# Designing a minibinder for molybdopterin synthase

The target is a metazoan molybdopterin synthase catalytic subunit.

Target sequence: MFKTYLNEFMLTLTKEKLDVETALKFVVLPTTGGTSIFVGTTRNNFQNRNVVTLFYEAYEPMAKSEMLKISLEAQKKFNVARICIMHRLGEVPIAESSIIIACSSEHRSNAINAVEFLINELKSKVPIWKKEIYAEGDFTWKENPEVFWKC

Starting binder: SAEKFMKLKLKIVKFLWEMYKNSPELGMSESLRNTIEDIKQYLSQSNSTPKEIYDKLKSFKEKLLKESSKFKKFAEVADKFMKELAEVAKQ

Modelled complex:
Amino acid sequence: MFKTYLNEFMLTLTKEKLDVETALKFVVLPTTGGTSIFVGTTRNNFQNRNVVTLFYEAYEPMAKSEMLKISLEAQKKFNVARICIMHRLGEVPIAESSIIIACSSEHRSNAINAVEFLINELKSKVPIWKKEIYAEGDFTWKENPEVFWKC
Amino acid sequence: SAEKFMKLKLKIVKFLWEMYKNSPELGMSESLRNTIEDIKQYLSQSNSTPKEIYDKLKSFKEKLLKESSKFKKFAEVADKFMKELAEVAKQ
Repeated sequence: MFKTYLNEFMLTLTKEKLDVETALKFVVLPTTGGTSIFVGTTRNNFQNRNVVTLFYEAYEPMAKSEMLKISLEAQKKFNVARICIMHRLGEVPIAESSIIIACSSEHRSNAINAVEFLINELKSKVPIWKKEIYAEGDFTWKENPEVFWKC
Repeated sequence: SAEKFMKLKLKIVKFLWEMYKNSPELGMSESLRNTIEDIKQYLSQSNSTPKEIYDKLKSFKEKLLKESSKFKKFAEVADKFMKELAEVAKQ
């Protein structure tokens, strides 16, 4: 049986608030006994500073292609049935979700391992950048500390 | 290594992406902006190589310097990436 990877993946970049139930409903099938979900949220502190919000930007054409590539790898490596990756762009306030990763499989260990793999691959390969905005109104880019534009 | 190359690719993508966003305020020509987009598109391809990116950055650096001396610092950044690409290509 041939399956298209589009039917088995929900890969989303959006400025809208993320919904865990949408991810859960997508990945669960009659044949899946295990589902693993990771939710990343904005915390209110970083070191000695109060984080007010996170701001996410992406190079979307490459982010979409890399998200597809890592999803195909995870499916093959861990034999998962469906994968959902949702990443929010723009402002993500305190306690709101920036990322949801959900995987389903016949056995729970494959889903759990696939989610961990996808978290690590997304951070290392997908061009999504976050900016922490502090109470003083300044900010820091976490993946690019050098500022090329001030000159 | 493949990991080092991917990290370098992401740094180059960020550099070009930010430059494109700021290109109207920087007064860049349409030709120069189109070159930035072409390189970004190539970097999106799964089969991109250090050698080809090096060559594209070399041409881009030359265009930056020809267009205006105000882009000298961008040309210097491109040159630093070219040196890093050459090192990755040896591995």

Every structure and outcome here is computed, with nothing measured in a lab.

## Trial 1

Can I make the replacements E to K at position 25, S to F at position 46 and S to P at position 69 without losing binding?

Prediction: No, binding likely drops sharply. Of the original residues, only S46 reaches the target, grazing its K69. The variant cannot be placed reliably, so contacts cannot tell us which replacement is responsible.

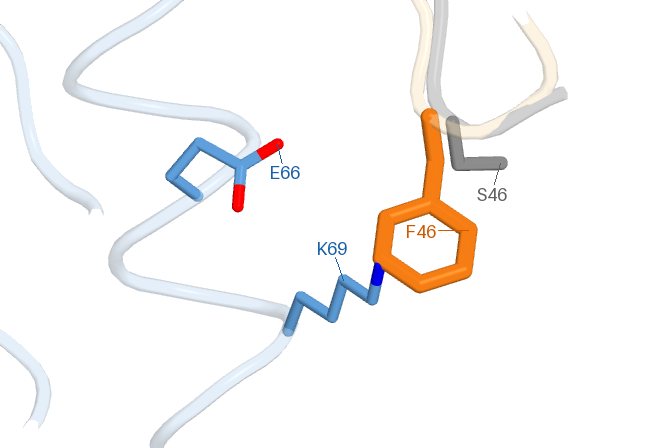
S to F at position 46, overlaid on the earlier pose near target E66 and K69, with the old side chain gray, the new one orange and target residues blue. In every panel, a dashed line is a polar contact in that particular model; the description keeps to bonds found in a majority of the models.

## Trial 2

True or false: K to R at position 14, W to Y at position 17 and Q to E at position 45 together favor binding?

Prediction: True, by a wide margin, making this the best design so far. In the binder's first helix, Y17 keeps tryptophan's packing against target E57, Y59 and W129 and adds a hydrogen bond to E57. Position 14 still rests on target W129, while position 45 makes no lasting contact. The binder also shifts, bringing its N22 against target W149, so no single replacement can claim the gain.

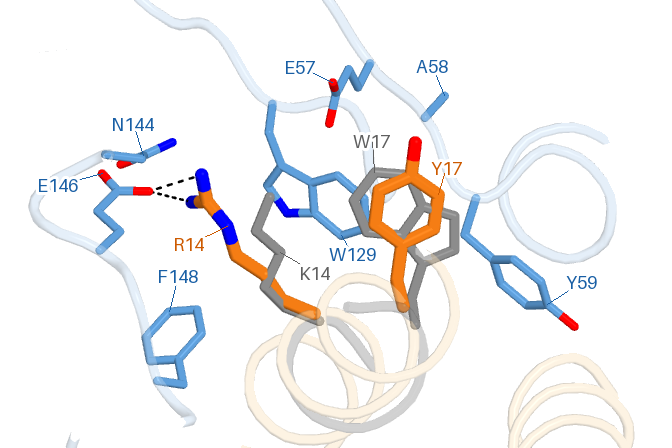
W to Y at position 17 and K to R at position 14, with target E57, Y59 and W129.

## Trial 3

Does reverting R to K at position 14 help or hurt?

Prediction: Neither, so R14 stays. Both long, positive side chains lie against target W129. This suggests the previous gain owes little to arginine.

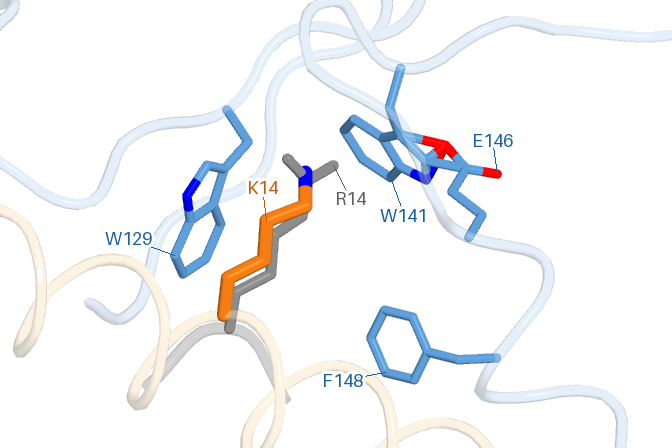
R to K at position 14, with target W129 and F148.

## Trial 4

Can I swap E to T at position 18 and keep binding?

Prediction: Yes, binding should hold steady. Both residues touch target W149. Threonine removes a negative charge near target E57, but easing that repulsion brings no net benefit, and E18 stays.

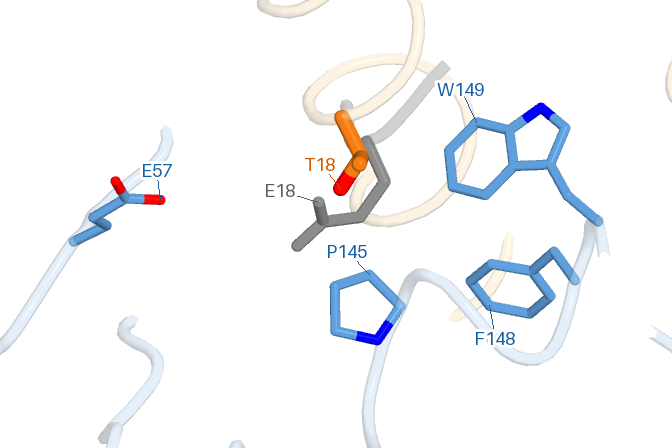
E to T at position 18, with target E57 and W149.

## Trial 5

True or false: S to D at position 31 with K to M at position 40 improves binding?

Prediction: True, and both carry forward. Position 31 makes no steady target contact either way. In the second helix, M40 loses lysine's backbone hydrogen bond to target Y59 but still lies against that residue. An uncharged, greasy chain may suit the ring better, though neither replacement is tested alone.

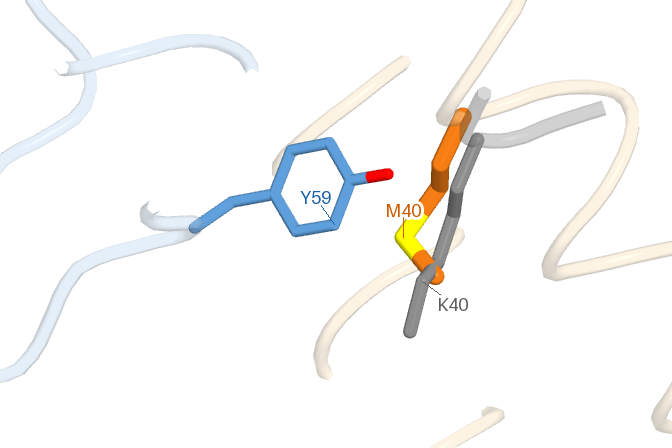
K to M at position 40, with target Y59.

## Trial 6

Does V to F at position 13 help or hurt?

Prediction: It hurts badly. Binder V13 nestles against target Y59 and M62, whereas the variant finds no convincing binding position. The spot is probably too tight for a phenyl ring.

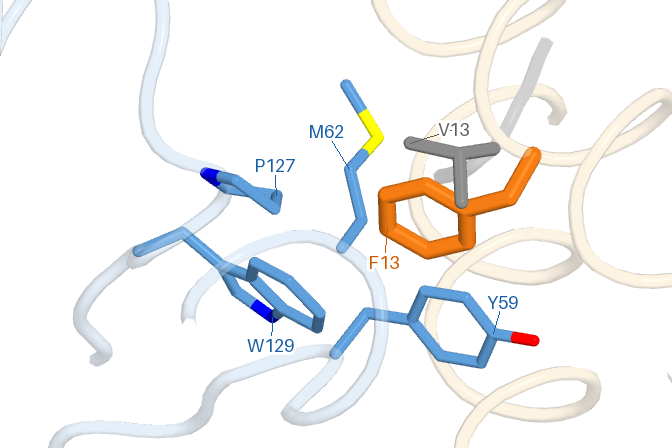
V to F at position 13, with target Y59 and M62.

## Trial 7

Can I introduce Y to P at position 17 without losing binding?

Prediction: No, expect a large drop. Proline retains the contact with target Y59 but gives up E57 and W129, and binder K21 loses its salt bridge to E57. Besides removing the aromatic ring, proline probably distorts the helix.

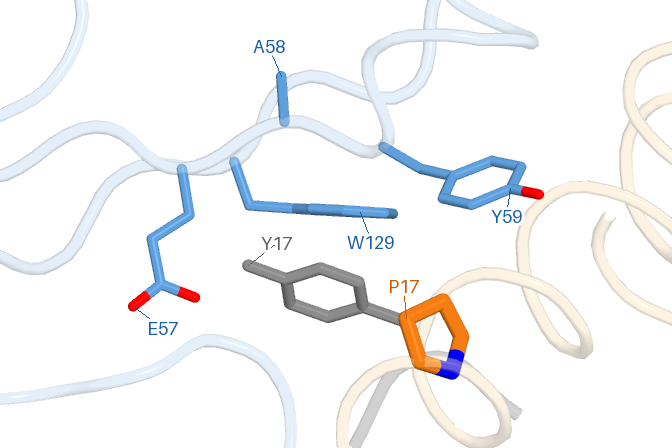
Y to P at position 17, with target E57, Y59 and W129.

## Trial 8

True or false: L to P at position 10 favors binding?

Prediction: False, it should weaken binding. Proline touches target K125 and P127 as leucine does, but neighboring contacts rearrange, and binder M6 leaves target E66. Proline cannot donate a backbone hydrogen bond, so helix strain is again plausible.

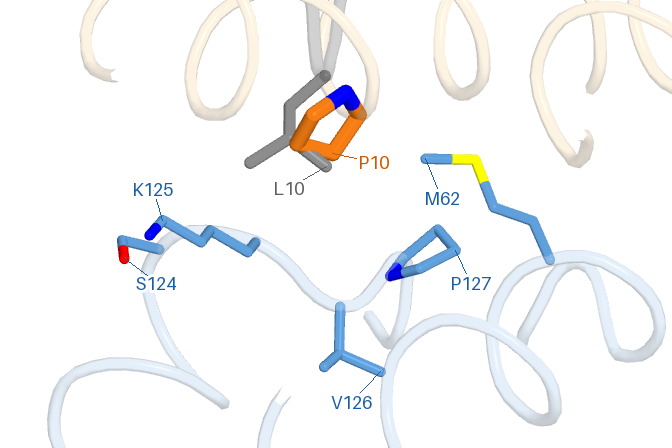
L to P at position 10, with target K125 and P127.

## Trial 9

Do K to Y at position 21 and L to S at position 43 help or hurt?

Prediction: Together they hurt. Binder K21 forms a salt bridge with target E57, while tyrosine finds no stable partner. Position 43 only brushes target M62 before and after. The lost charge pair could matter, but so could the lost leucine.

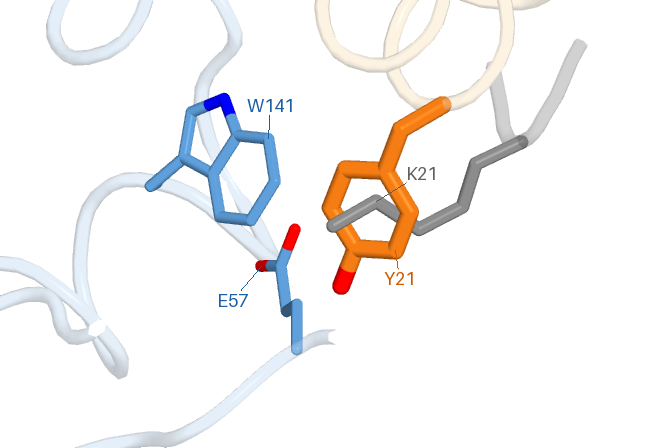
K to Y at position 21, with target E57 and W141.

## Trial 10

Can I combine R to Y at position 14, Y to K at position 17 and M to G at position 40 and keep binding?

Prediction: No, binding likely falls steeply. The original residues cover target E57, Y59, W129 and P145, and the variant has no dependable pose. Changing so much packing at once may undo the interface.

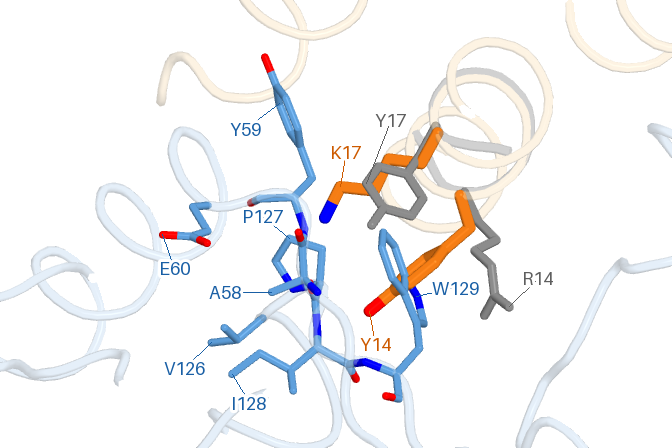
R to Y at position 14 and Y to K at position 17, overlaid on the earlier pose near target Y59 and W129.

## Trial 11

True or false: L to D at position 43 strengthens binding?

Prediction: False, binding should weaken. Either residue only skims target M62, but neighboring binder S44 loses its backbone hydrogen bond to target S65. Leucine may help hold the second helix in place, a job that suits a charged residue poorly.

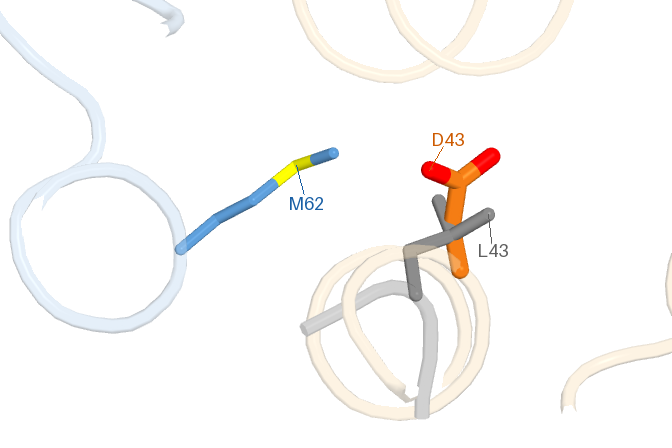
L to D at position 43, with target M62.

## Trial 12

Does S to F at position 46, on its own, help or hurt?

Prediction: It helps, and F46 joins the best design so far. Serine in this loop has no steady partner. Phenylalanine lies across target S65, L68, K69 and L72 and makes a backbone hydrogen bond to K69, probably burying nonpolar surface on that helix. The same replacement appears in trial 1, where its companions or the earlier background evidently hide its value.

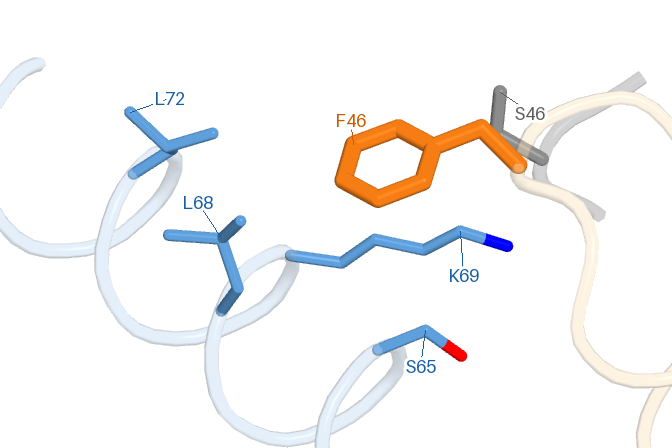
S to F at position 46, with target S65, L68, K69 and L72.

## Trial 13

Can I change L to R at position 43 without losing binding?

Prediction: No, a large loss is expected. Leucine's faint contact with target M62 disappears, and binder S44 comes off target P61. Such small changes hardly explain the drop, again hinting that leucine supports the binder's own structure.

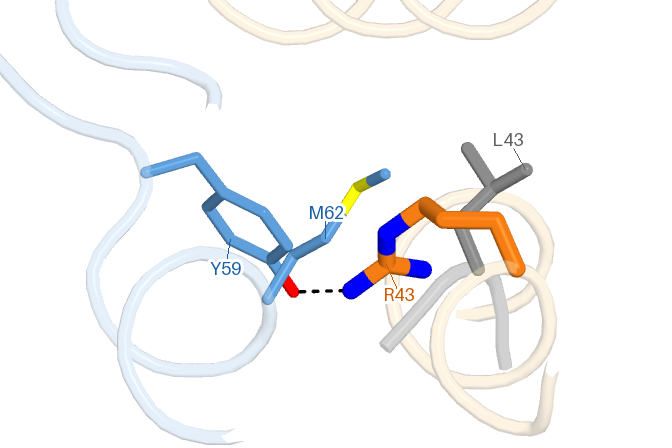
L to R at position 43, with target Y59 and M62.

## Trial 14

True or false: M to L at position 40 favors binding?

Prediction: False, binding likely declines. Leucine still meets target Y59, but hydrogen bonds vanish from binder R14, Y17 and Q41 to target E143, E57 and Y59, respectively. A branched chain may seat the helices differently from flexible methionine.

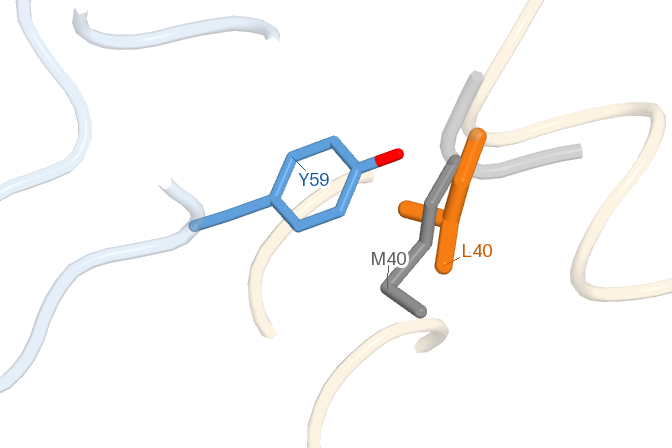
M to L at position 40, with target Y59.

## Trial 15

Do L to N at position 43, F to D at position 46 and K to R at position 73 help or hurt?

Prediction: They hurt. Binder D46 and R73 gain salt bridges to target K69 and E146, respectively, while N43 still grazes M62. However, D46 abandons the ring's contacts with target S65, L68 and L72 and sits near negative E66. The new charge pairs apparently cannot make up for losing two hydrophobic side chains.

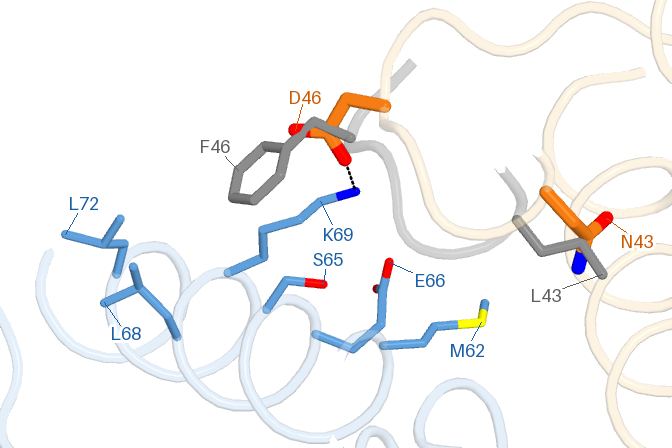
F to D at position 46 and L to N at position 43, with target M62, E66 and K69.

## Trial 16

Can I combine R to M at position 14, F to L at position 15 and Q to M at position 41 and keep binding?

Prediction: No, binding probably drops. Binder M14 keeps target W129 but loses P145 and the hydrogen bond to E143's backbone. Position 15 moves from target F148 to W149, and position 41 trades its backbone hydrogen bond with Y59 for contact with P61. Any of these could contribute.

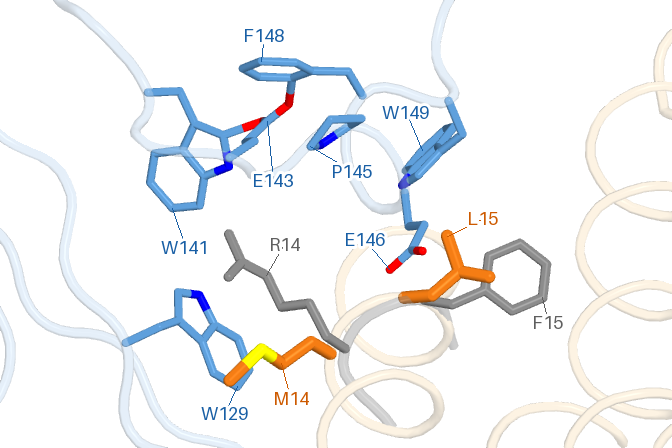
R to M at position 14 and F to L at position 15, with target W129, E143, F148 and W149.

## Trial 17

True or false: Y to F at position 17 improves binding?

Prediction: False, binding should be about the same, so Y17 stays. Phenylalanine keeps the packing against target E57, Y59 and W129 and adds A58. The hydrogen bond to E57 goes, as does binder R14's to target E143, suggesting that the ring matters more than either bond.

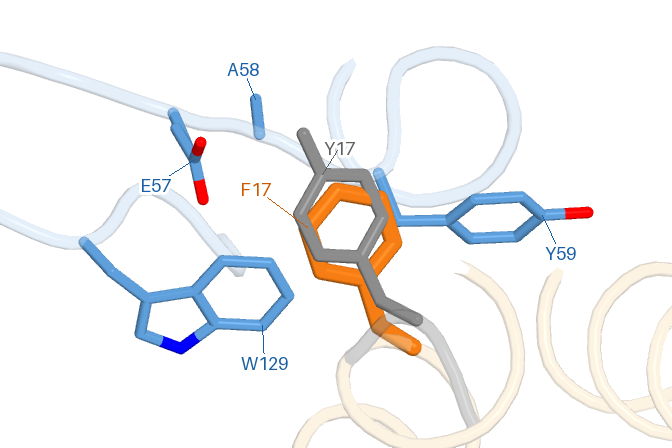
Y to F at position 17, with target E57, A58, Y59 and W129.

## Trial 18

Do L to T at position 10 and K to W at position 73 help or hurt?

Prediction: They hurt greatly. Binder T10 keeps target P127 but exchanges packing on K125 for a hydrogen bond to its backbone. Binder W73 settles against target V147 and F148, while neighboring F74 loses target W149. Either the smaller, polar threonine or the bulky tryptophan could be responsible.

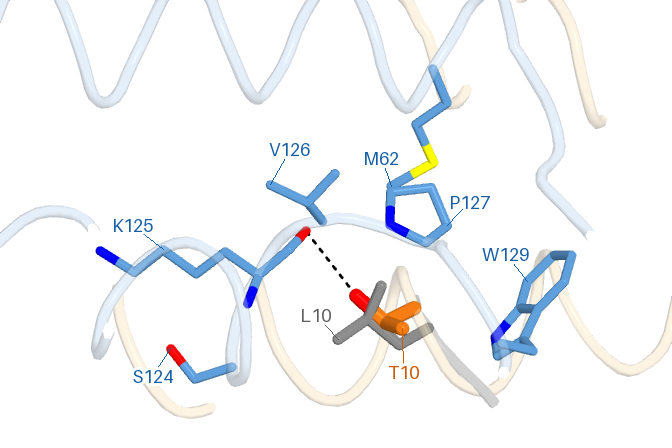
L to T at position 10, with target K125 and P127.

## What this target wants

The best design overall comes from trial 12 and is predicted to bind far better than the start. It carries R14, Y17, D31, M40, E45 and F46.

Final binder: SAEKFMKLKLKIVRFLYEMYKNSPELGMSEDLRNTIEDIMQYLSEFNSTPKEIYDKLKSFKEKLLKESSKFKKFAEVADKFMKELAEVAKQ

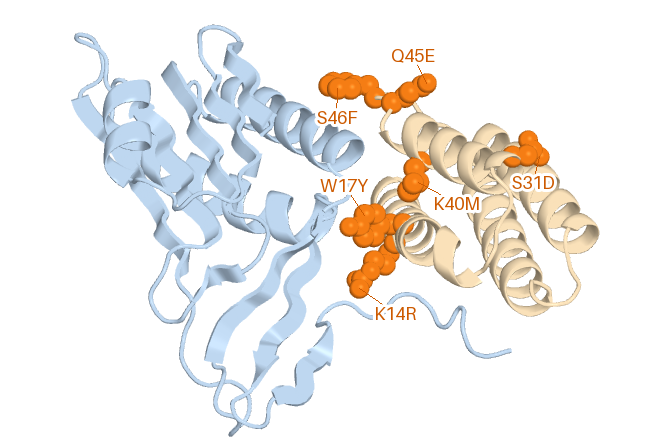
The final complex, with the target pale blue, the binder pale orange and side chains that differ from the start as orange spheres.

On the binder's first helix, the predictions favor tyrosine or phenylalanine at position 17 against target Y59 and W129, beside a compact valine at 13. Position 14 accepts arginine or lysine. L10 against target K125 and P127, F15 against F148, and K21 paired with E57 look worth keeping, although most of that evidence comes from combined replacements.

Further along the binder, they favor methionine at 40 against target Y59, phenylalanine at 46 on the patch around target L68 and L72, and leucine at 43 despite its slight contact.

They argue against proline at binder positions 10 and 17, a bulky ring at 13, leucine at 40 and charge at 43. Trading hydrophobic packing for extra salt bridges or hydrogen bonds also looks like a poor bargain.